Mutating a nanobody against a Bdellovibrio DUF1871 protein

The target, a DUF1871 domain-containing protein from Bdellovibrio, or possibly one domain of it: MSDQTGYKEVLENLRRYLQHWDPVGVIPNLIKDGHAPSEYDSYAGPLYTLLASGASEEKVEEHLKQCLKYMGLHYVEKRDRAMAKSLHTYFKNSGF

The starting binder, a nanobody (VHH): EVQLVESGGGLVQAGGSLRLSCVASGISIEDNILAWYRQPPGNERDWVATIMSDYTRYADSVKGRFTVSRDNAKNTLYLQMNSLEPEDTATYYCWDLTNDIWGQGTLVTVSS

In silico complex, binder last:
Amino acid sequence: MSDQTGYKEVLENLRRYLQHWDPVGVIPNLIKDGHAPSEYDSYAGPLYTLLASGASEEKVEEHLKQCLKYMGLHYVEKRDRAMAKSLHTYFKNSGF
Amino acid sequence: EVQLVESGGGLVQAGGSLRLSCVASGISIEDNILAWYRQPPGNERDWVATIMSDYTRYADSVKGRFTVSRDNAKNTLYLQMNSLEPEDTATYYCWDLTNDIWGQGTLVTVSS
Repeated sequence: MSDQTGYKEVLENLRRYLQHWDPVGVIPNLIKDGHAPSEYDSYAGPLYTLLASGASEEKVEEHLKQCLKYMGLHYVEKRDRAMAKSLHTYFKNSGF
Repeated sequence: EVQLVESGGGLVQAGGSLRLSCVASGISIEDNILAWYRQPPGNERDWVATIMSDYTRYADSVKGRFTVSRDNAKNTLYLQMNSLEPEDTATYYCWDLTNDIWGQGTLVTVSS
């Protein structure tokens, strides 16, 4: 059977995590309007690179703070720490 | 061993309500990102709702009718479904995004 941890599959899963995160709050409206839910797709590559470098959960959290700053948003501790934990755990379990 | 088990599905008339449960074992769901998905007969799995800490997000098709919540003491994720429509007929799955684990699903059938 196929390799469940292939690069493209991991990258697609990271996009899905980012869509669930949705700090701007746009994903439901994009889906409703028939648009691709691609608002955060450009964040997936840099995130993959960070995770593949062996970044700690804390470094992932810091990266998310920078992403939020770029979006003009502030960090929301409980939400965004949960996201950092989830990304770190997912990637560690992916076998990369 | 980590498991998610959904329950609470069944046959309900349009306009009715159901509460689905997703009981986790082997992990605490506190602080995890959790989601509900549904798969209508013959279709792909569609996102329904997500909960991250105290923050919730909903698909537009269920907003105002469905409520996702969790009870940390029972290690359980809930989906309260009100004003059900035949289009809500699907197998409903819970997903722990933090651990990338899916439940086996519970069937909801809404009759007209």

The site is mostly helical. It includes the target's R16, Y17, H20, W21, P28, I31 and K32, loop residues D22 and G25, and a helical stretch bearing K78, R79, A82, M83, K85, S86, T89 and Y90. Numbering runs sequentially along each chain, not by an antibody scheme.

Every structure and binding outcome here is computed, and none is measured. Each candidate carries binder mutations made on the parent, the best design so far.

The starting binder has no reliable pose, so its contacts are unknown. Is a candidate with E to P at position 30 and I to W at position 33, both in CDR1, worse at binding?

Prediction: No, it is better, and becomes the parent. W33 lies against the target's H20, W21, R79, A82 and M83 and hydrogen-bonds to the R79 backbone, while P30 only grazes the target's K78. The broad indole ring plausibly anchors the binder across the helices, though the mutations are not tested separately.

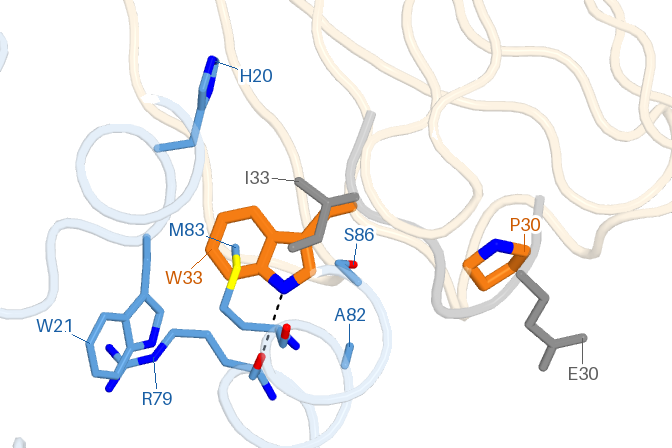
I to W at position 33 and E to P at position 30, near the target's H20, W21, R79 and M83, with old side chains gray, new ones orange and target residues blue. These views use one predicted model apiece and draw its polar contacts as dashes; some don't hold up in repeat predictions, and the text doesn't count them.

The binder's P30 brushes the target's K78, and M52 in CDR2 rests on the target's K78, R79 and A82. With P to Q at position 30 and M to E at position 52, would binding get stronger?

Prediction: No, it would weaken, and no dependable pose emerges. Glutamate might seem suited to basic neighbours, but methionine's nonpolar contact with their long stems may matter more.

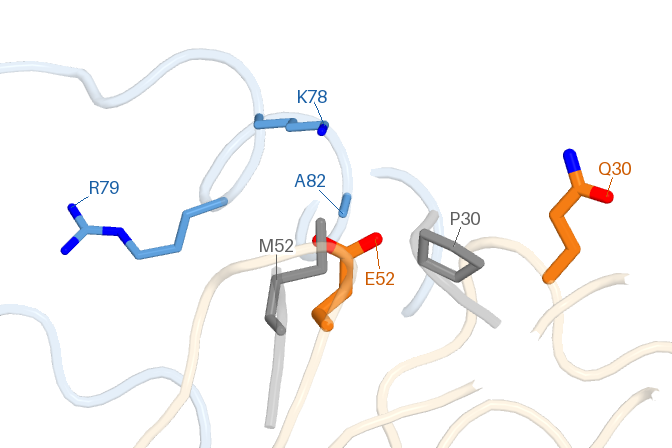
M to E at position 52 and P to Q at position 30, beside the target's K78, R79 and A82.

In CDR3, L97 touches the target's Y17 and H20 and hydrogen-bonds to Y17 through its backbone. How would binding shift with L to I at position 97, plus P to R at the lightly engaged position 30?

Prediction: It would likely weaken, with the docking left uncertain. Isoleucine branches nearer the backbone and may fit less well, while arginine could be repelled by the target's K78.

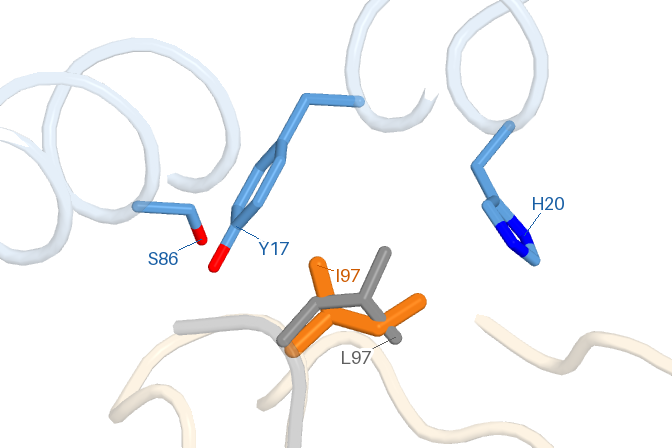
L to I at position 97, overlaid on the parent's pose near the target's Y17, H20 and S86.

Next to L97, the binder's T98 contacts the target's K85 and S86, hydrogen-bonding to S86 through both side chain and backbone. Do L to F at position 97 and T to P at position 98 favour binding or disfavour it?

Prediction: They strongly disfavour it, and the binder finds no clear placement. Proline has neither a hydroxyl nor a backbone NH to donate, and phenylalanine may crowd leucine's space.

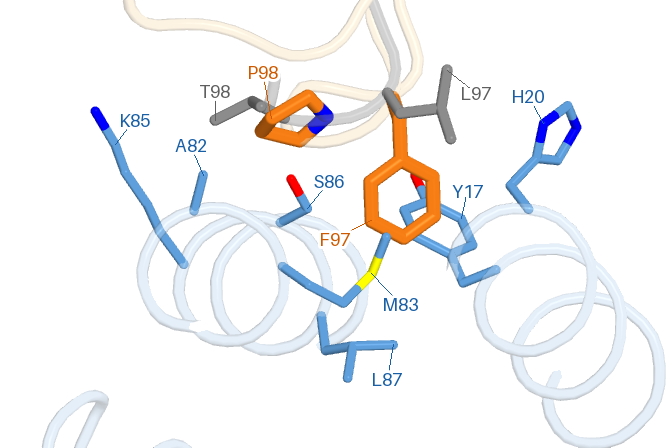
L to F at position 97 and T to P at position 98, overlaid on the parent's pose near the target's Y17, H20 and S86.

In CDR2, Y55 hydrogen-bonds to the backbone of the target's W21 and D22 and leans on its R79. Does Y to F at position 55, with T to K at position 98 beside the target's S86, reduce affinity?

Prediction: Yes, affinity seems to decrease, and the pose is unresolved. Both hydroxyls disappear, and lysine brings a positive charge toward the target's K85, a likely source of repulsion.

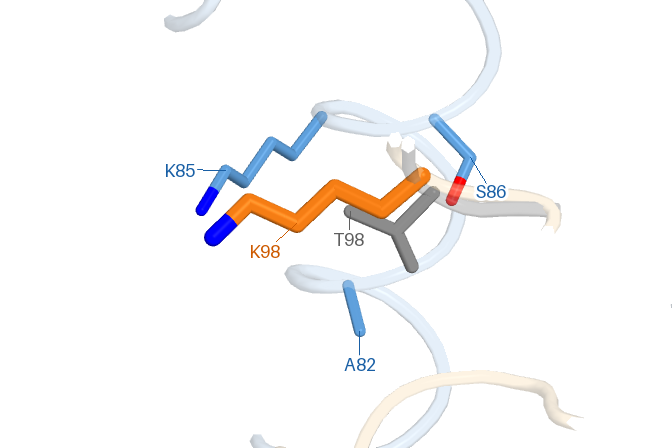
T to K at position 98, overlaid on the parent's pose near the target's A82, K85 and S86.

The binder's L97 sits on the target's Y17 and H20, and T98 on its K85 and S86. Do L to F at position 97 and T to W at position 98 improve complementarity?

Prediction: No, binding worsens greatly, with no credible pose. Adjacent aromatic rings are probably too bulky for a loop lying this close to the helices.

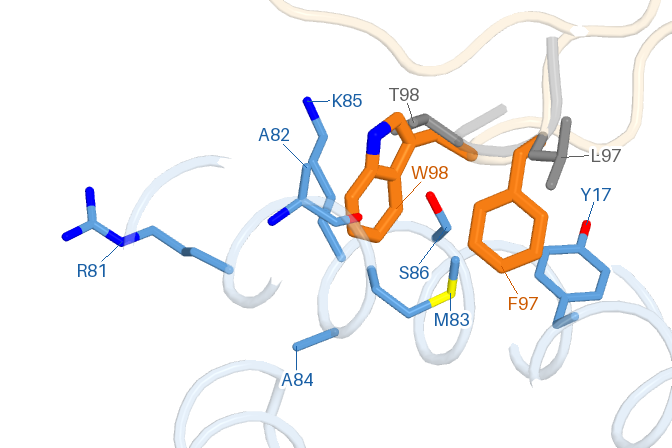
T to W at position 98 and L to F at position 97, overlaid on the parent's pose near the target's Y17, K85 and S86.

S53 in CDR2 just reaches the target's K78, and D100 in CDR3 skims the target's Y17 and Y90. Is a candidate with S to D at position 53 and D to N at position 100 worse at binding?

Prediction: No, it is far better, and takes over as parent. D53 presses against the target's K78 and forms a salt bridge with it, while N100 stays peripheral. The charge pairing is the visible explanation, but neutralising position 100 may also contribute.

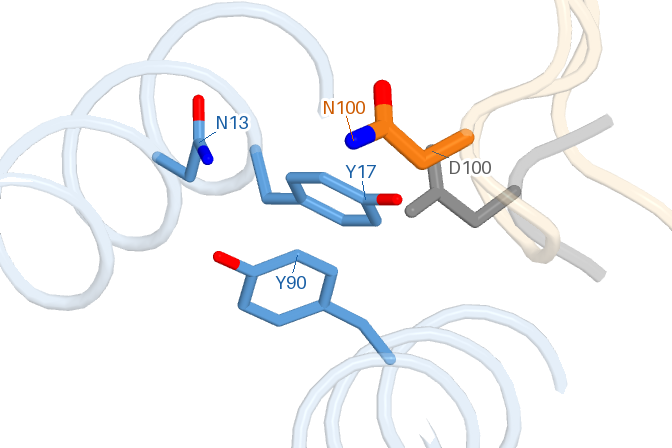
D to N at position 100, near the target's N13, Y17 and Y90.

In this parent, D31 in CDR1 has only slight contact with the target's A82, and Y55 no longer touches the target consistently. With D to N at position 31 and Y to F at position 55, would binding get stronger?

Prediction: Yes, it would, and both mutations are carried forward. N31 hydrogen-bonds to the target's K78, and F55 settles on the target's R79, whose long, flat-tipped side chain suits an aromatic partner. Either could help. F55 also appeared in a weaker candidate, so the accompanying K98 or the different parent may explain that result.

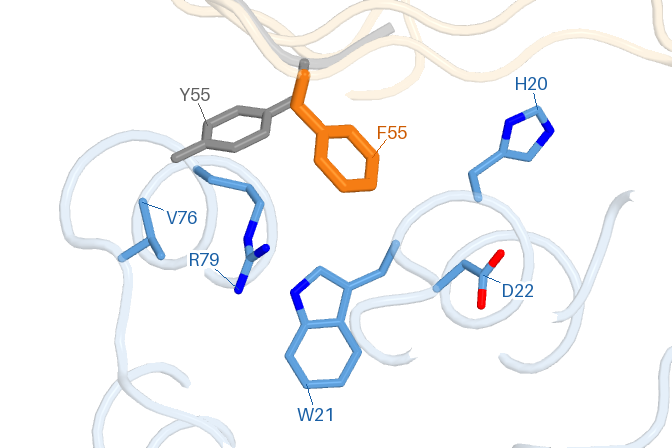
Y to F at position 55, near the target's W21, D22 and R79.

The binder's W33 spans the target's H20, W21, R79, A82 and M83, and T50 in CDR2 hydrogen-bonds to that H20. How would binding shift with W to M at position 33 and T to N at position 50?

Prediction: It would likely weaken sharply, leaving no trustworthy pose. Methionine lacks the indole's breadth and hydrogen-bond donor, and asparagine may not reproduce threonine's bonding geometry.

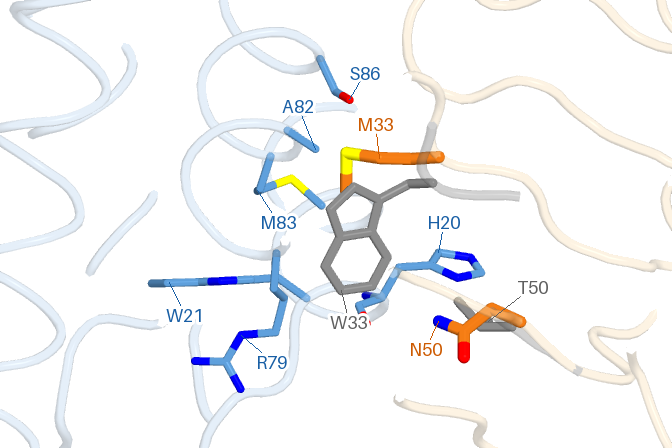
W to M at position 33 and T to N at position 50, overlaid on the parent's pose near the target's H20, W21 and R79.

T50 bonds to the target's H20, while F55 covers the target's R79. Do T to L at position 50 and F to R at position 55 favour binding or disfavour it?

Prediction: They disfavour it heavily, and the docking becomes indeterminate. Leucine's side chain cannot hydrogen-bond, and the new arginine would face another arginine, so both are plausible culprits.

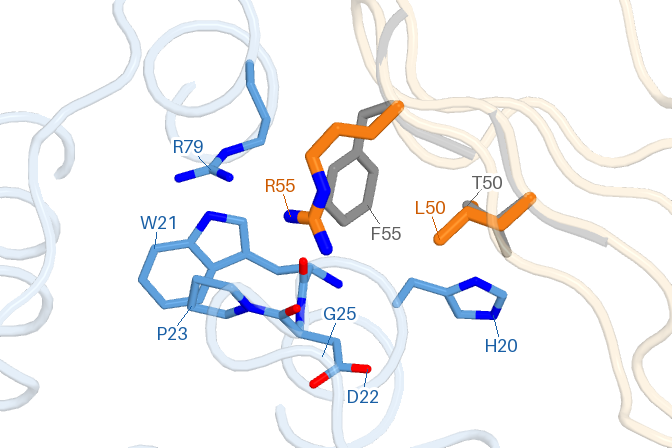
F to R at position 55 and T to L at position 50, overlaid on the parent's pose near the target's H20, D22 and R79.

W33 and F55 both contact the target's R79, with W33 also bonding to its backbone. Does restoring the starting residues, W to I at position 33 and F to Y at position 55, reduce affinity?

Prediction: Yes, affinity seems to fall steeply. The binder shifts, putting I33 on the target's Y17 and S86, and Y55 on its K78 and R79. D53 now pairs with the target's K85 and T98 bonds to its Y17, but N31 and M52 lose the target's K78, and framework Y37 loses its packing on the target's H20. Isoleucine seems too small to hold the original arrangement.

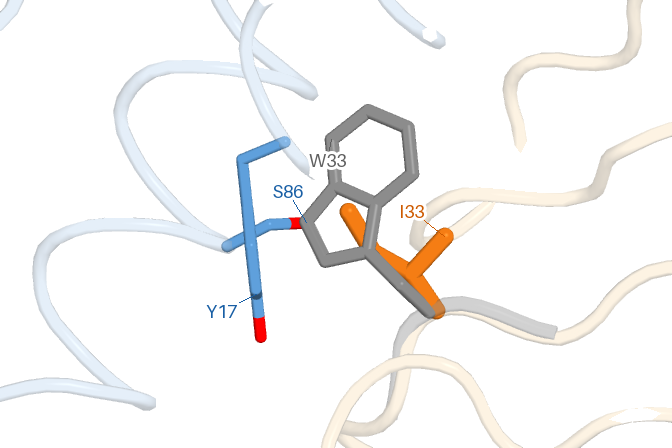
W to I at position 33, with the parent overlaid on the new pose near the target's Y17 and S86.

S28 in CDR1 makes no lasting target contact, while W33 lies amid the site. Do S to T at position 28 and W to I at position 33 improve complementarity?

Prediction: No, binding worsens markedly, without a settled pose. Since position 28 is off the interface and F55 is retained, losing tryptophan is the likelier cause.

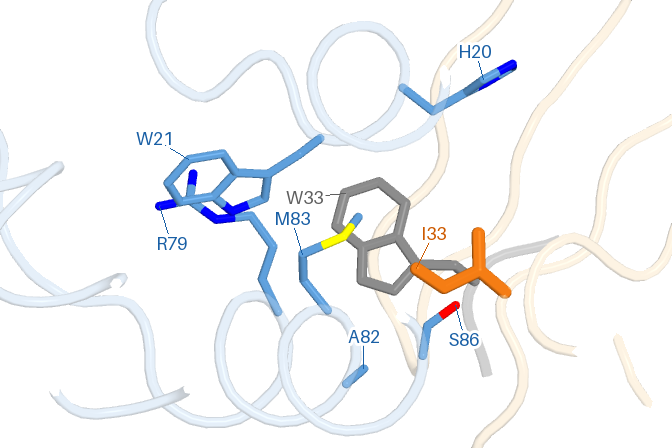
W to I at position 33, near the target's H20, W21, R79, A82 and M83.

F55 lies on the target's R79, and T98 hydrogen-bonds to the target's S86. Is a candidate with F to Y at position 55 and T to V at position 98 worse at binding?

Prediction: Yes, much worse, and its placement is unclear. Valine keeps threonine's shape but lacks the hydroxyl. Earlier parents dock with Y55, which suggests that the hydroxyl at 98 matters, although it is not tested alone.

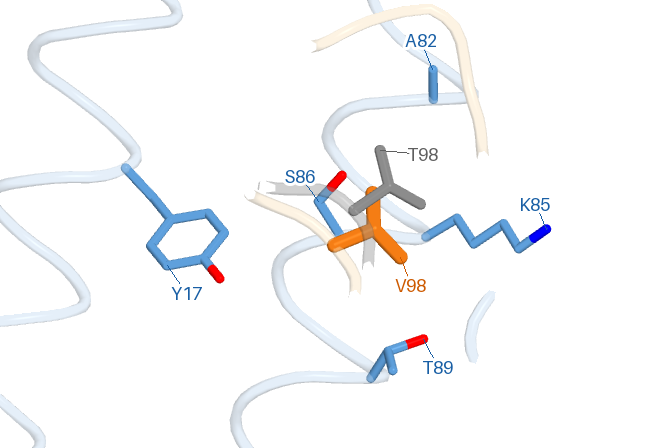
T to V at position 98, overlaid on the parent's pose near the target's K85 and S86.

N31 hydrogen-bonds to the target's K78, and R57 in CDR2 forms a salt bridge with the target's D22. With N to S at position 31 and R to K at position 57, would binding get stronger?

Prediction: No, it would weaken instead. K57 keeps the salt bridge and adds a hydrogen bond to the backbone of the target's H20, but S31 merely grazes the target's A82. Serine may be too short to reach K78.

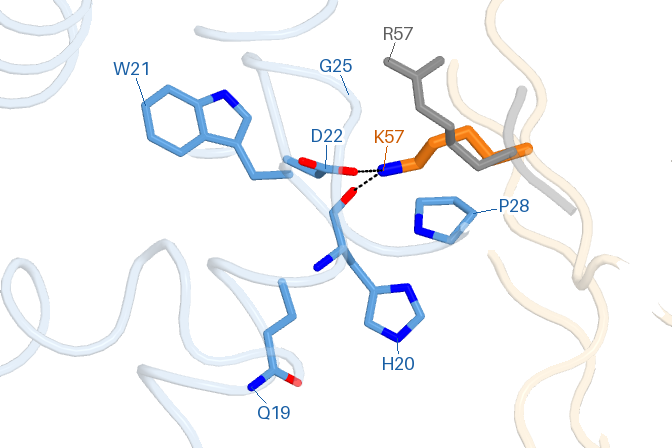
R to K at position 57, near the target's H20, W21 and D22.

D53 is paired with the target's K78, and N100 lightly touches the target's Y17 and Y90. How would binding shift with D to S at position 53 and N to I at position 100?

Prediction: It would likely weaken a great deal, with no firm pose. Serine cannot form the salt bridge. Yet an earlier parent docks with S53, so that loss may not be the whole explanation.

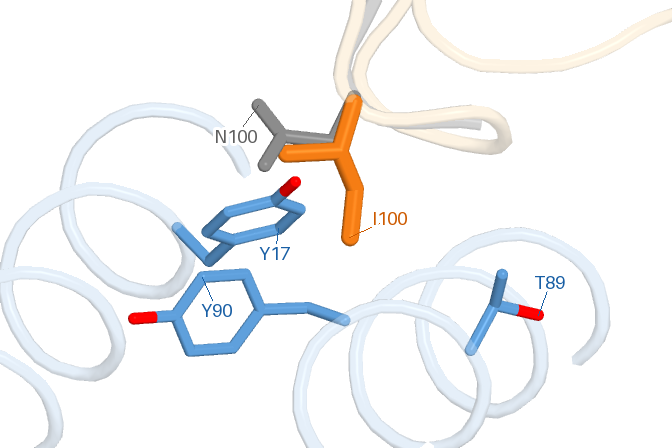
N to I at position 100, overlaid on the parent's pose near the target's Y17, T89 and Y90.

W33 reaches from the target's H20 and W21 to its M83, whereas Y58 in CDR2 only brushes the target's P28. Do W to L at position 33 and Y to V at position 58 favour binding or disfavour it?

Prediction: They strongly disfavour it. The binder slides, L33 meets the target's Y17 and H20, and V58 has no stable contact. M52 trades the target's K78 and R79 for its M83, and N31 loses its hydrogen bond. New contacts from D53 to the target's A82 and from T98 to its Y17 apparently cannot replace the indole anchor.

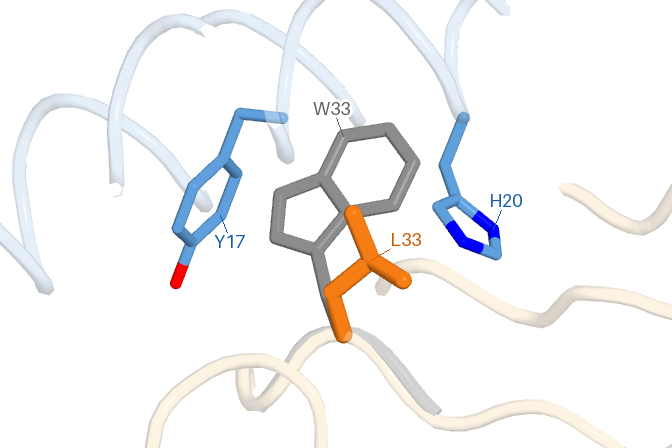
W to L at position 33, with the parent overlaid on the new pose near the target's Y17 and H20.

T50 hydrogen-bonds to the target's H20, and Y58 sits at the fringe by the target's P28. Do T to D at position 50 and Y to N at position 58 reduce affinity?

Prediction: Yes, affinity seems to drop sharply, and no convincing pose remains. Aspartate can bond to histidine, but burying its charge in threonine's place may be costly.

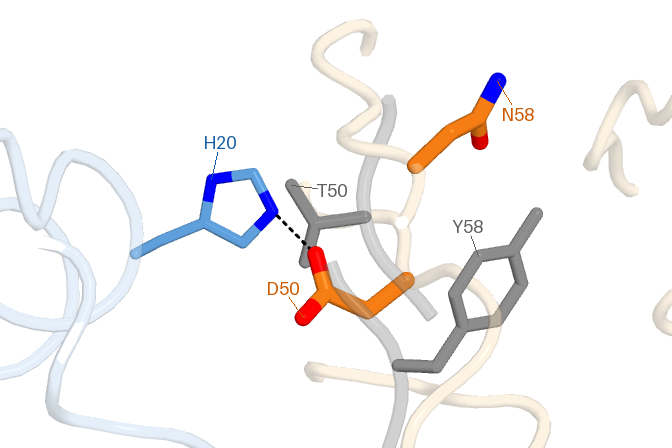
T to D at position 50 and Y to N at position 58, with the target's H20.

D53 engages the target's K78, and T98 its K85 and S86. Do D to S at position 53 and T to L at position 98 improve complementarity?

Prediction: No, binding worsens severely, and the pose cannot be pinned down. The candidate gives up both a carboxylate and a hydroxyl, probably loosening two holds on the same helical stretch.

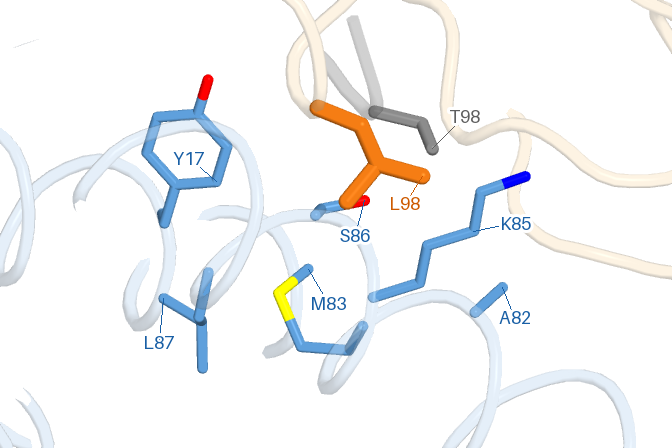
T to L at position 98, overlaid on the parent's pose near the target's A82, K85 and S86.

N31 bonds to the target's K78, and L97 nestles against the target's Y17 and H20. Is a candidate with N to R at position 31 and L to Y at position 97 worse at binding?

Prediction: Yes, far worse, with no reliable docking. Arginine sets like charge beside the target's K78, and tyrosine, like phenylalanine, may fit leucine's space poorly.

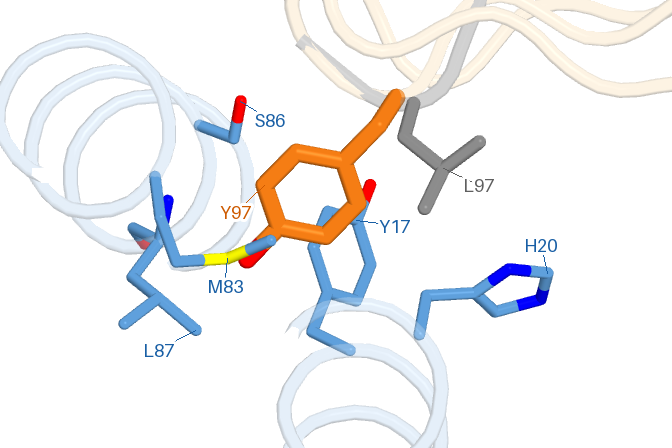
L to Y at position 97, overlaid on the parent's pose near the target's Y17, H20 and S86.

The best design overall carries P30, N31, W33, D53, F55 and N100. It is predicted to bind far better than the start, with moderate confidence in the modelled interface.

Its sequence: EVQLVESGGGLVQAGGSLRLSCVASGISIPNNWLAWYRQPPGNERDWVATIMDDFTRYADSVKGRFTVSRDNAKNTLYLQMNSLEPEDTATYYCWDLTNNIWGQGTLVTVSS

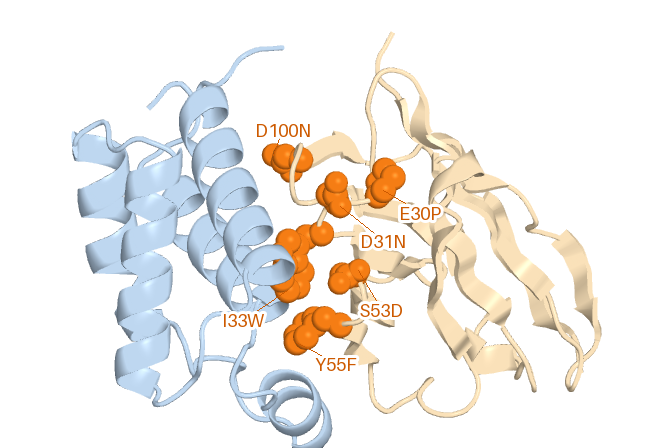
The whole final complex, with the target pale blue, the binder pale orange and side chains that differ from the start as orange spheres.

What does this target want from a binder? With the caution that mutations always came in pairs, the predictions favour tryptophan at position 33, covering the target's H20, W21, R79, A82 and M83. Around the target's K78 and R79, they favour a hydrogen-bonding asparagine at 31, nonpolar methionine at 52, acidic aspartate at 53 and aromatic phenylalanine at 55. Threonines at 50 and 98 supply compact hydroxyl partners for the target's H20 and S86, leucine at 97 fits its Y17 and H20, and a basic residue at 57 meets its D22. The binder's Y37, W47 and W95 also surround the target's H20, and D60 touches its K32, though these are untested.

The predictions argue against smaller aliphatic residues at 33, aromatic bulk at 97, replacing either threonine, and adding positive charge near the target's K78, R79 or K85.